# Nanobody substitutions against a DNA alkylation repair enzyme

A histidine, whose ring can both pack and hydrogen-bond, sits among charged and nonpolar side chains on a helical face of the target, a DNA alkylation repair enzyme from Brevibacillus centrosporus. The structures and every change in binding described here come from computation, without experimental confirmation.

Target sequence: MTVDEVMQKLEEMGTEQTKKTFLRHGAKEPFFGVRVGDMKKLVKEVKRDQELAREWIHSEEEMIAACGWNTYSNYLSITPDEKLDLDEIKSLLQLIQNTIHSERNRVRYTMNQFVIAVGAYVSAMHHEAVDVAARIGAVRVDMGQTACKVPLATEYIKKIEERGKIGHKKKTCIC

Starting nanobody: QVQLQESGGGLVQPGGSLRLSCAASGTTRPLPLLGWYRQAPGKERELVASIDVRRTPFYAESVEGRFTISRDNVKNTLYLQMNSLKPEDTAMYYCRDFIRDSWGQGTQVTVSS

Here is the predicted structure of the unmutated complex.
């Protein structure tokens, strides 16, 4: 399935009923009005297709963009550096540096996690990630009623560096 | 299929300016991430600048402040304004759609006195 076909399918799957339900529970425009279960099914298919995750990063839909960033970060954690598009990663780090504090709430969280993932897993881009982490500083995200904290990317990357783990890839993703 | 066509290259003197264009066809949606690369003789192709669909740019350090990337999402066209050109900017310049890994054929820029 091509990226264009998936994006069109997301638009067709959305319903006004589902959109109204999301708005009543605090979701913010814009979004497709697609059920979470249907979105998760597409995300699982996309984890094998990096092209779609990379498209989703640039979506105006908050949930889709956040999924795109998260999926790319997971890909970084399992993929040897020589198979990565370092120019794209460099471009994305700069996009984060320029936009993160004005981004949509969920996207801010996943962008911060992407900086951490680059700094932790991609040796070739470690210094660029540390520089971006320093420039963005603390990232504010409304976590609702959870006790979850938004990590400070510089401190998180530094902890991994102190353990000698920079560039250590995970053995596998969830199958 | 997305097809990319560059134009606007040429011969200029040091300190001069050129504007490159890249027309994208084969899609009705704006392309999410576009960029300019260059390759000088005997060197590897290198990223010069990129810009996403929301018009957030990236510049390589060697061109920052001299080059400006921009895009027209209605025409699906990418631009590179190149000012204060130096002999080391001499290269074949390529347009790239990052997501589909599509490339144009290139346009030559030569900066020589």

Numbering runs sequentially along each chain, not by an antibody scheme. All substitutions are in the binder, and each variant is compared with the parent, the best design so far.

## Phenylalanine in place of Pro32, tyrosine in place of Arg96

Q: How do aromatic rings fare at these CDR1 and CDR3 positions?

A: They are predicted to be severely damaging, and no reliable complex emerges. In the parent, Pro32 rests against target Glu55 and His58, while Arg96 forms a salt bridge with target Asp85 despite lying near the like-charged target Arg54. Added bulk or the lost charge could be responsible.

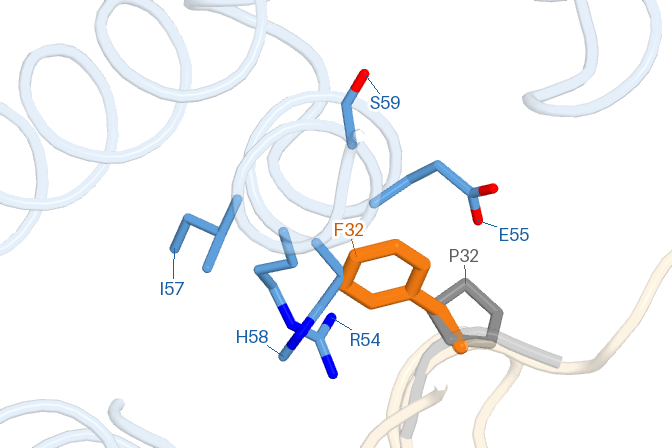
Phenylalanine in place of Pro32, overlaid on the parent's pose near target Glu55 and His58, with the old side chain gray, the new orange and target residues blue. The close-ups each come from a single predicted structure, whose polar contacts are dashed; the text goes by what most predictions agree on, which may be fewer bonds.

## Lysine in place of Arg54, isoleucine in place of Phe58

Q: What follows from these CDR2 substitutions?

A: Predicted binding is greatly impaired, with no dependable pose. Binder Arg54 pairs with target Glu103, and Phe58 lies against target Lys90, Ser91 and Gln94. Lysine keeps the charge, whereas isoleucine gives up a flat ring, but their effects are not separated.

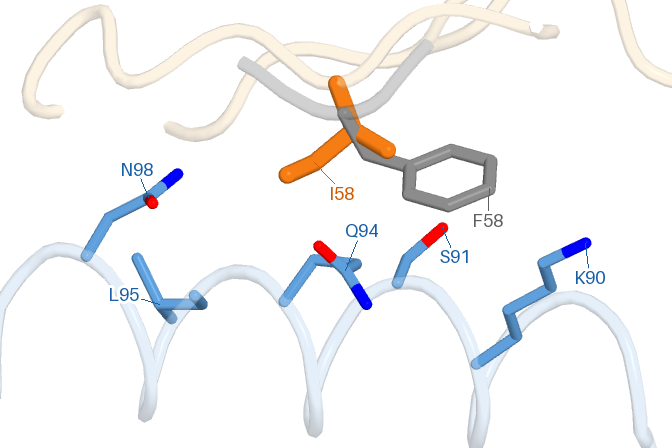
Isoleucine in place of Phe58, with target Lys90, Ser91 and Gln94.

## Lysine in place of Arg54, valine in place of Phe58

Q: What if valine accompanies the lysine?

A: This pair is also predicted to be highly damaging. No trustworthy pose is found, but valine is probably too short to cover the helix surface that Phe58 occupies.

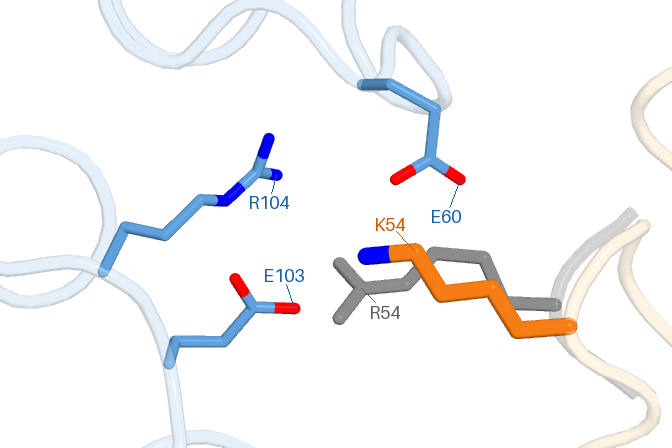
Lysine in place of Arg54, with target Glu103 and Arg104.

## Histidine in place of Arg29

Q: How does CDR1 respond to this substitution?

A: Histidine is predicted to impair binding severely, leaving the pose uncertain. Arg29 forms salt bridges with target Asp4 and Glu55 and touches target Met7. A shorter, mostly neutral side chain likely serves this acidic patch poorly.

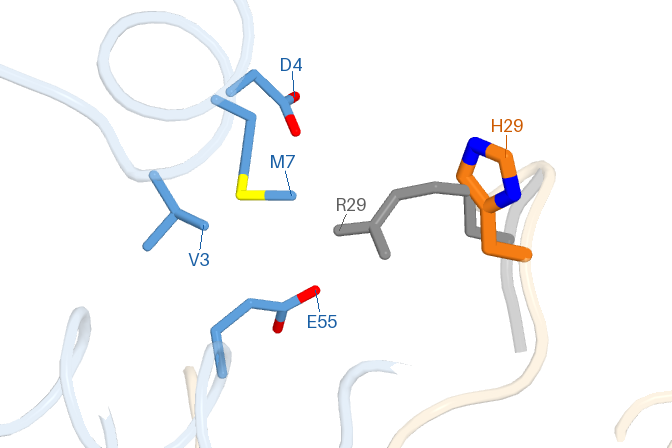
Histidine in place of Arg29, with target Asp4, Met7 and Glu55.

## Alanine in place of Pro57, tryptophan in place of Arg100

Q: What comes of these substitutions in CDR2 and CDR3?

A: Heavy damage is predicted, and the variant cannot be placed reliably. Pro57 only grazes target Gln94 and Asn98, but Arg100 pairs with target Asp4 and Glu55. Losing that charge is a plausible cause, though the proline may also shape its loop.

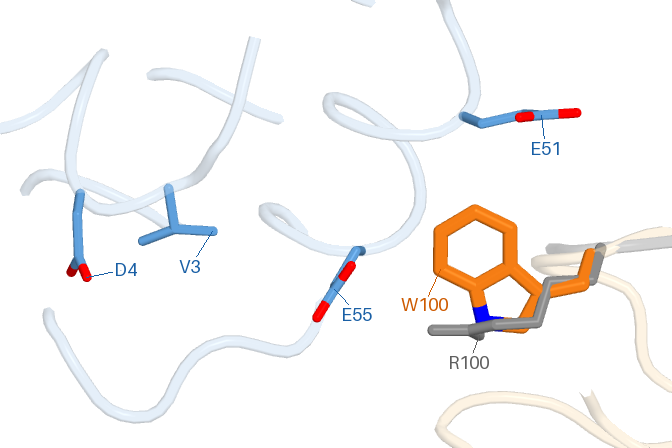
Tryptophan in place of Arg100, with target Asp4 and Glu55.

## Isoleucine in place of Leu33, tryptophan in place of Asp52

Q: How does this CDR1 and CDR2 combination perform?

A: It is predicted to impair binding greatly, yielding no convincing complex. Both original residues touch target His58, and Asp52 also meets target Leu95. Tryptophan may crowd this space, and isoleucine may fit it differently from leucine.

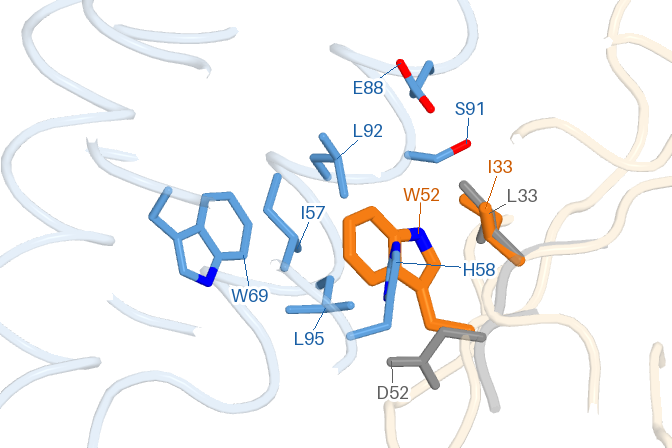
Tryptophan in place of Asp52 and isoleucine in place of Leu33, overlaid on the parent's pose near target His58 and Leu95.

## Valine in place of Leu33

Q: What does a smaller aliphatic residue do here in CDR1?

A: Valine alone is predicted to be very damaging, with no settled pose. Leu33 reaches target His58, and valine is shorter and branches nearer the backbone, which suggests that shape matters beyond hydrophobicity.

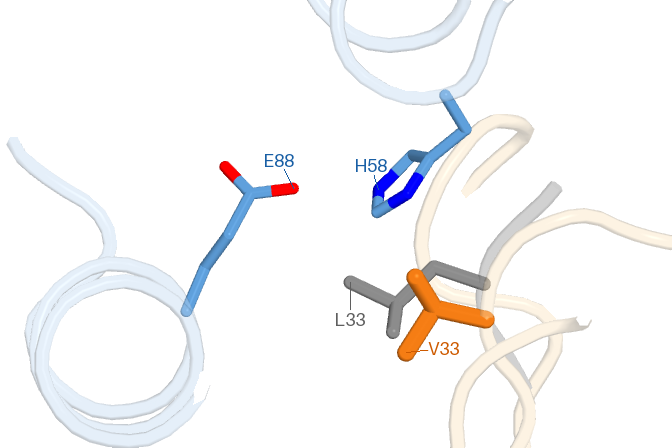
Valine in place of Leu33, with target His58 and Glu88.

## Histidine in place of Pro32, isoleucine in place of Phe58

Q: What happens when CDR1 and CDR2 change in this way?

A: Binding is predicted to be badly impaired, and the pose is unresolved. Histidine alters the residue facing target Glu55 and His58, while isoleucine removes the ring beside target Lys90, Ser91 and Gln94. Either could account for the loss.

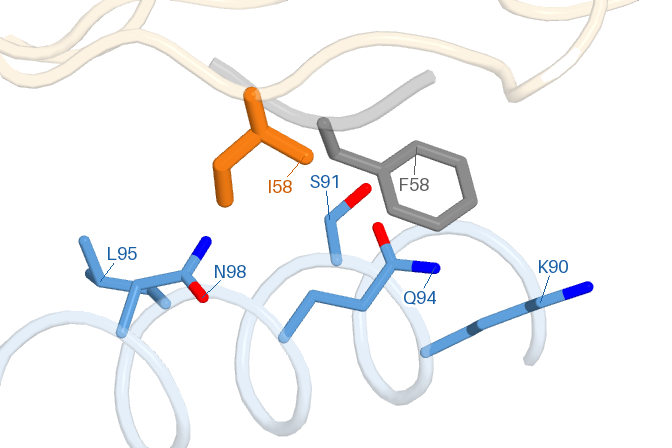
Isoleucine in place of Phe58, with target Lys90, Ser91 and Gln94.

## Isoleucine in place of Arg29, tyrosine in place of Arg54

Q: What is the effect of exchanging these CDR1 and CDR2 arginines?

A: The prediction is severe damage, without a credible pose. Neither replacement can form the salt bridges to target Asp4, Glu55 or Glu103. Since replacing Arg29 alone is costly, the tyrosine need not be at fault.

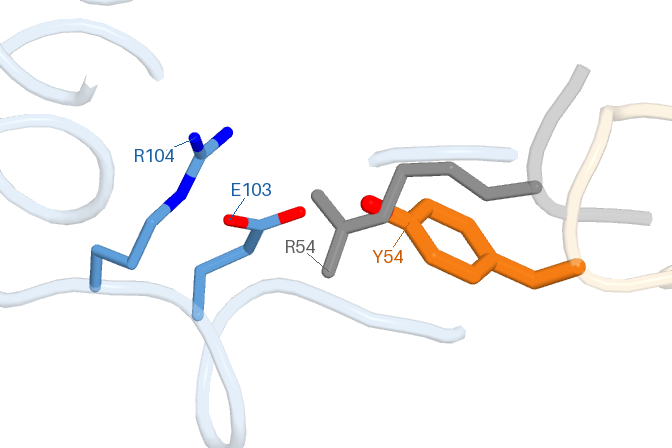
Tyrosine in place of Arg54, with target Glu103 and Arg104.

## Leucine in place of Phe58

Q: How does leucine compare with the CDR2 ring?

A: It is predicted to impair binding, though a pose survives. Leucine still touches target Lys90, Ser91 and Gln94. Binder Leu33 shifts from target His58 to Ser91, and binder Thr56 picks up target Asn98. The ring presumably covers the same partners more fully.

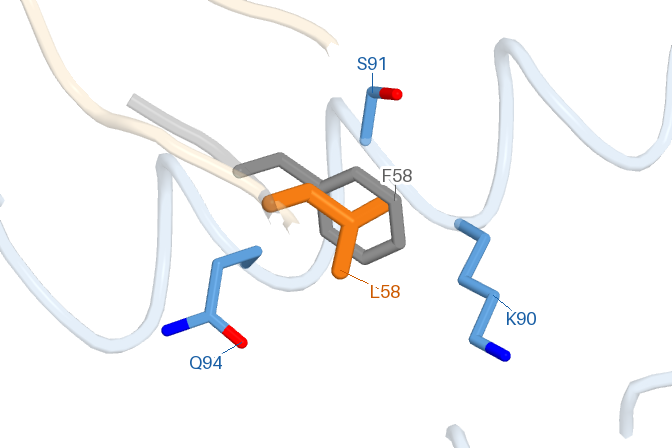
Leucine in place of Phe58, with target Lys90, Ser91 and Gln94.

## Valine in place of Phe58

Q: What does valine do here on its own?

A: It is predicted to be severely damaging, and no reliable pose remains. This substitution could therefore explain the earlier lysine and valine result by itself. The surface at target Lys90, Ser91 and Gln94 seems to prefer a broad ring, with short branched side chains faring worst.

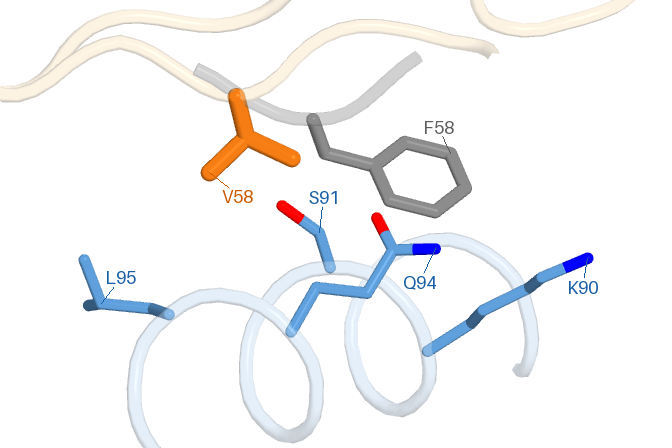
Valine in place of Phe58, with target Lys90, Ser91 and Gln94.

## Threonine in place of Ile99

Q: How does a small polar residue fare at this CDR3 position?

A: Threonine is predicted to improve binding, and this variant becomes the parent. Ile99 lies against target Glu51 and Arg54. Thr99 drops the Glu51 contact, stays against Arg54 and hydrogen-bonds to it through a backbone atom. A less greasy residue may suit these charged surroundings.

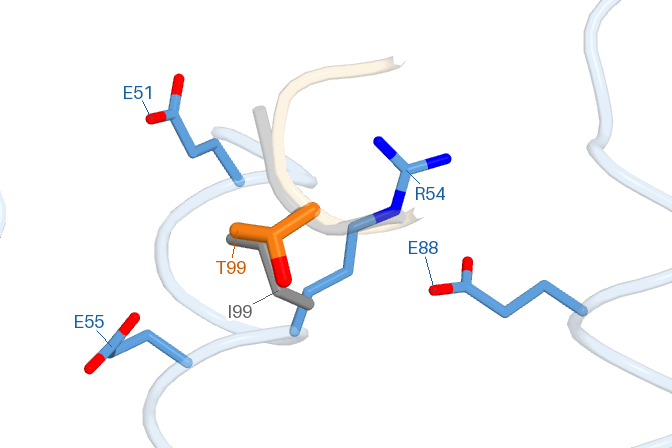
Threonine in place of Ile99, with target Glu51 and Arg54.

## Serine in place of Asp52, asparagine in place of Arg54

Q: What results from making these CDR2 residues neutral?

A: The pair is predicted to be advantageous and is carried forward. Asp52's hydrogen bond to target His58 disappears, as does binder Arg54's salt bridge to target Glu103. Ser52 just brushes target Leu95, and Asn54 brushes target Leu95 and Thr99. Binder Leu33 gains contact with target Ser91, and Thr56 with target Asn98.

Relieving the repulsion between binder Arg54 and target Arg104 may help, as may taking a charge away from the nonpolar Leu95. Neither substitution can be credited alone.

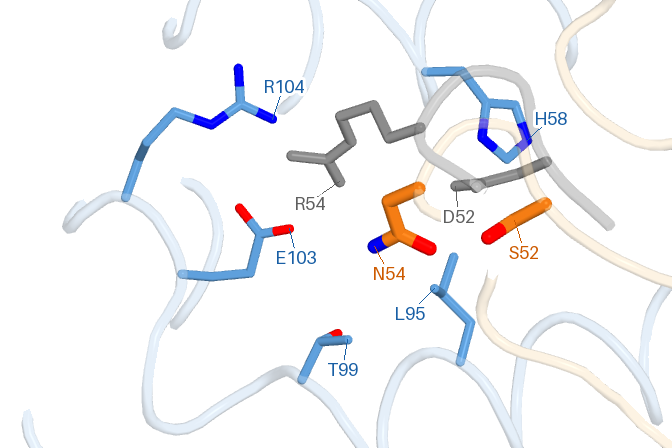
Asparagine in place of Arg54 and serine in place of Asp52, with target His58, Leu95, Glu103 and Arg104.

## Asparagine in place of Ser52

Q: What does a larger neutral side chain do at this CDR2 position?

A: It is predicted to be damaging, so serine stays. Asn52 packs against target His58 and hydrogen-bonds to it, but binder Leu33 loses target Ser91 and Thr56 loses target Asn98. A small residue may let its neighbors settle closer, outweighing the hydrogen bond.

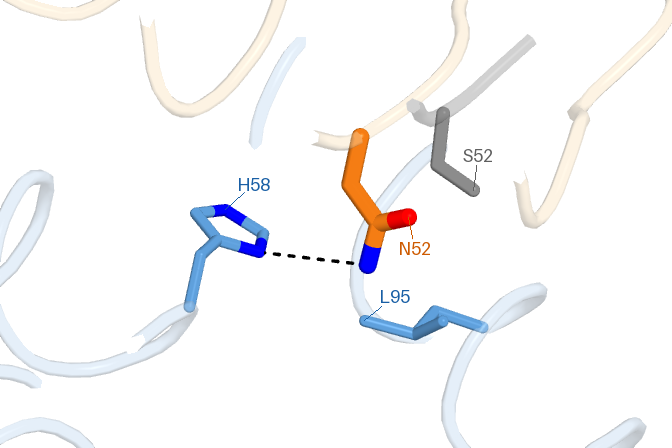
Asparagine in place of Ser52, with target His58 and Leu95.

## Leucine in place of Pro32, valine in place of Thr56

Q: How do these aliphatic residues fare in CDR1 and CDR2?

A: Together they are predicted to improve binding, giving a new parent. Pro32 in the previous parent touches only target His58, whereas Leu32 also reaches Glu55. Val56 keeps threonine's contacts with target Leu95 and Asn98 while trading a hydroxyl for a methyl, plausibly a better match for Leu95. Their separate contributions are unknown.

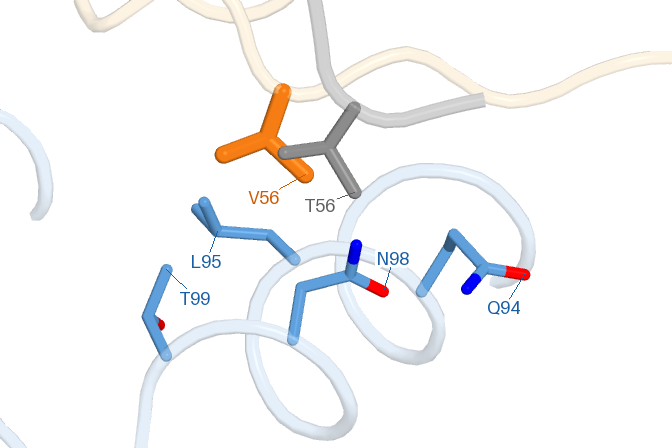
Valine in place of Thr56, with target Leu95 and Asn98.

## Tyrosine in place of Leu33, methionine in place of Val56

Q: What do longer side chains do at these CDR1 and CDR2 positions?

A: They are predicted to impair binding drastically, with no secure pose. Leu33 sits against target Ser91, and Val56 against target Leu95 and Asn98. Either replacement might overfill its space.

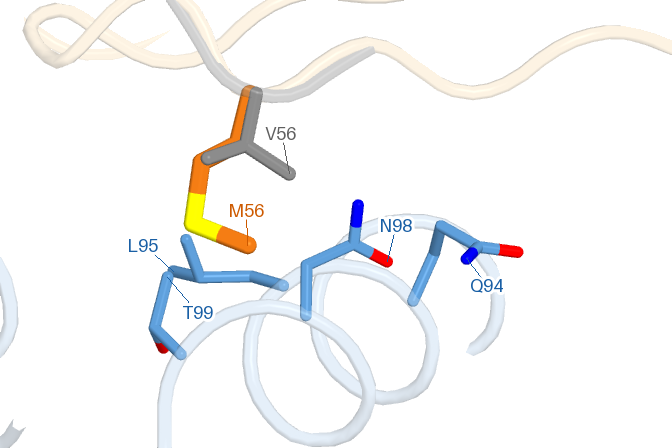
Methionine in place of Val56, overlaid on the parent's pose near target Leu95 and Asn98.

## Isoleucine in place of Leu33, glutamate in place of Arg96

Q: What follows from a CDR1 isomer swap plus a CDR3 charge reversal?

A: Severe damage is predicted, and the pose is indeterminate. Glutamate might complement target Arg54, but would likely repel target Asp85, the partner of Arg96. Isoleucine also reshapes the residue touching target Ser91, so the cause is ambiguous.

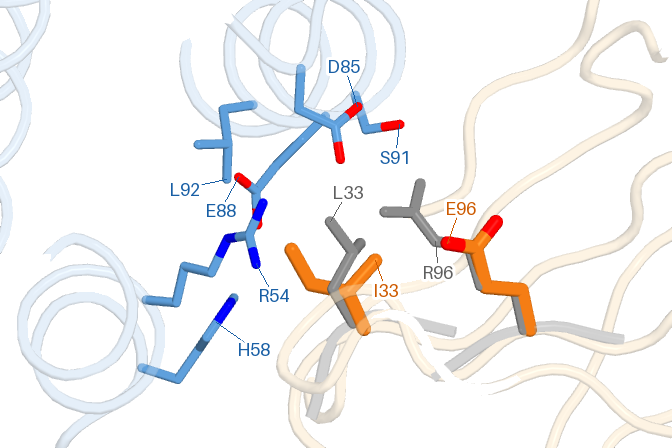
Isoleucine in place of Leu33 and glutamate in place of Arg96, overlaid on the parent's pose near target Arg54, Asp85 and Ser91.

## Glutamine in place of Val53, asparagine in place of Val56

Q: How do amides compare with these CDR2 valines?

A: They are predicted to be tolerated, with essentially no change, and the parent is retained. Gln53, like valine, only skims target His58. Asn56 keeps target Leu95 but loses Asn98, while binder Arg29 gains target Met7. Position 56 apparently need not be strictly nonpolar.

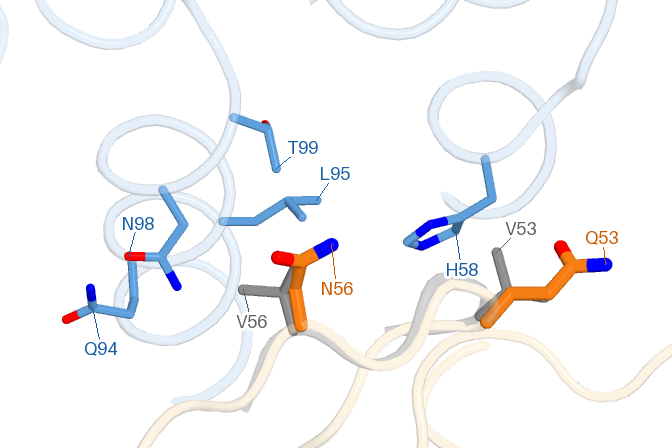
Asparagine in place of Val56 and glutamine in place of Val53, with target His58, Leu95 and Asn98.

## The best design

The best design carries Leu32, Ser52, Asn54, Val56 and Thr99. It is predicted to bind far better than the starting nanobody, with a confidently modelled interface.

Final sequence: QVQLQESGGGLVQPGGSLRLSCAASGTTRPLLLLGWYRQAPGKERELVASISVNRVPFYAESVEGRFTISRDNVKNTLYLQMNSLKPEDTAMYYCRDFTRDSWGQGTQVTVSS

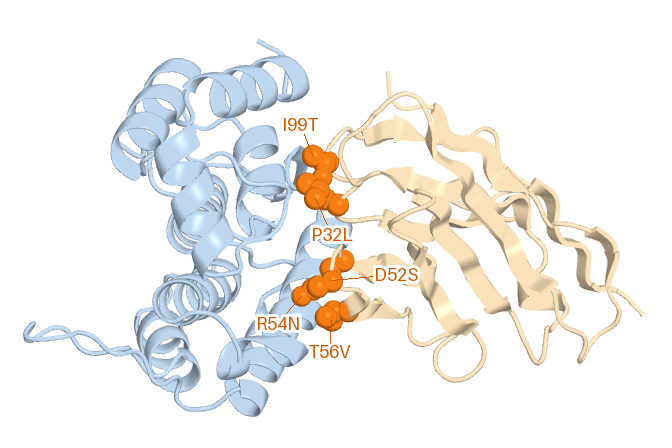
The final complex, with the target pale blue, the binder pale orange and side chains that differ from the start as orange spheres.

## What this target wants from a binder

The predictions favor binder arginines facing the target's acids: Arg29 at Asp4, Arg96 at Asp85 and Arg100 at Glu55. Only Arg29 is tested alone, so the case for the others is weaker.

They also favor well-shaped packing, with binder Phe58 over target Lys90, Ser91 and Gln94, and binder Leu33 against target Ser91. Leu32 at target Glu55 and His58 is favored jointly with the compact Val56 at target Leu95 and Asn98. Small neutral polar residues suit binder positions 52, 54 and 99.

Other contacts are present but untested. Framework Tyr37 and Leu47 meet target Asp87, and binder Ser50 hydrogen-bonds to target Ser91. Binder Phe98 lies against target Asp87 and Glu88 and makes a backbone hydrogen bond with target Arg54.

The predictions argue against shrinking binder Phe58 or Leu33, enlarging Ser52, or removing the charges that face the acidic patches. Rings at binder positions 32 and 33 appear only in damaging pairs and deserve caution. An extra hydrogen bond or salt bridge does not guarantee better predicted binding, since the surrounding fit and nearby charges also seem to matter.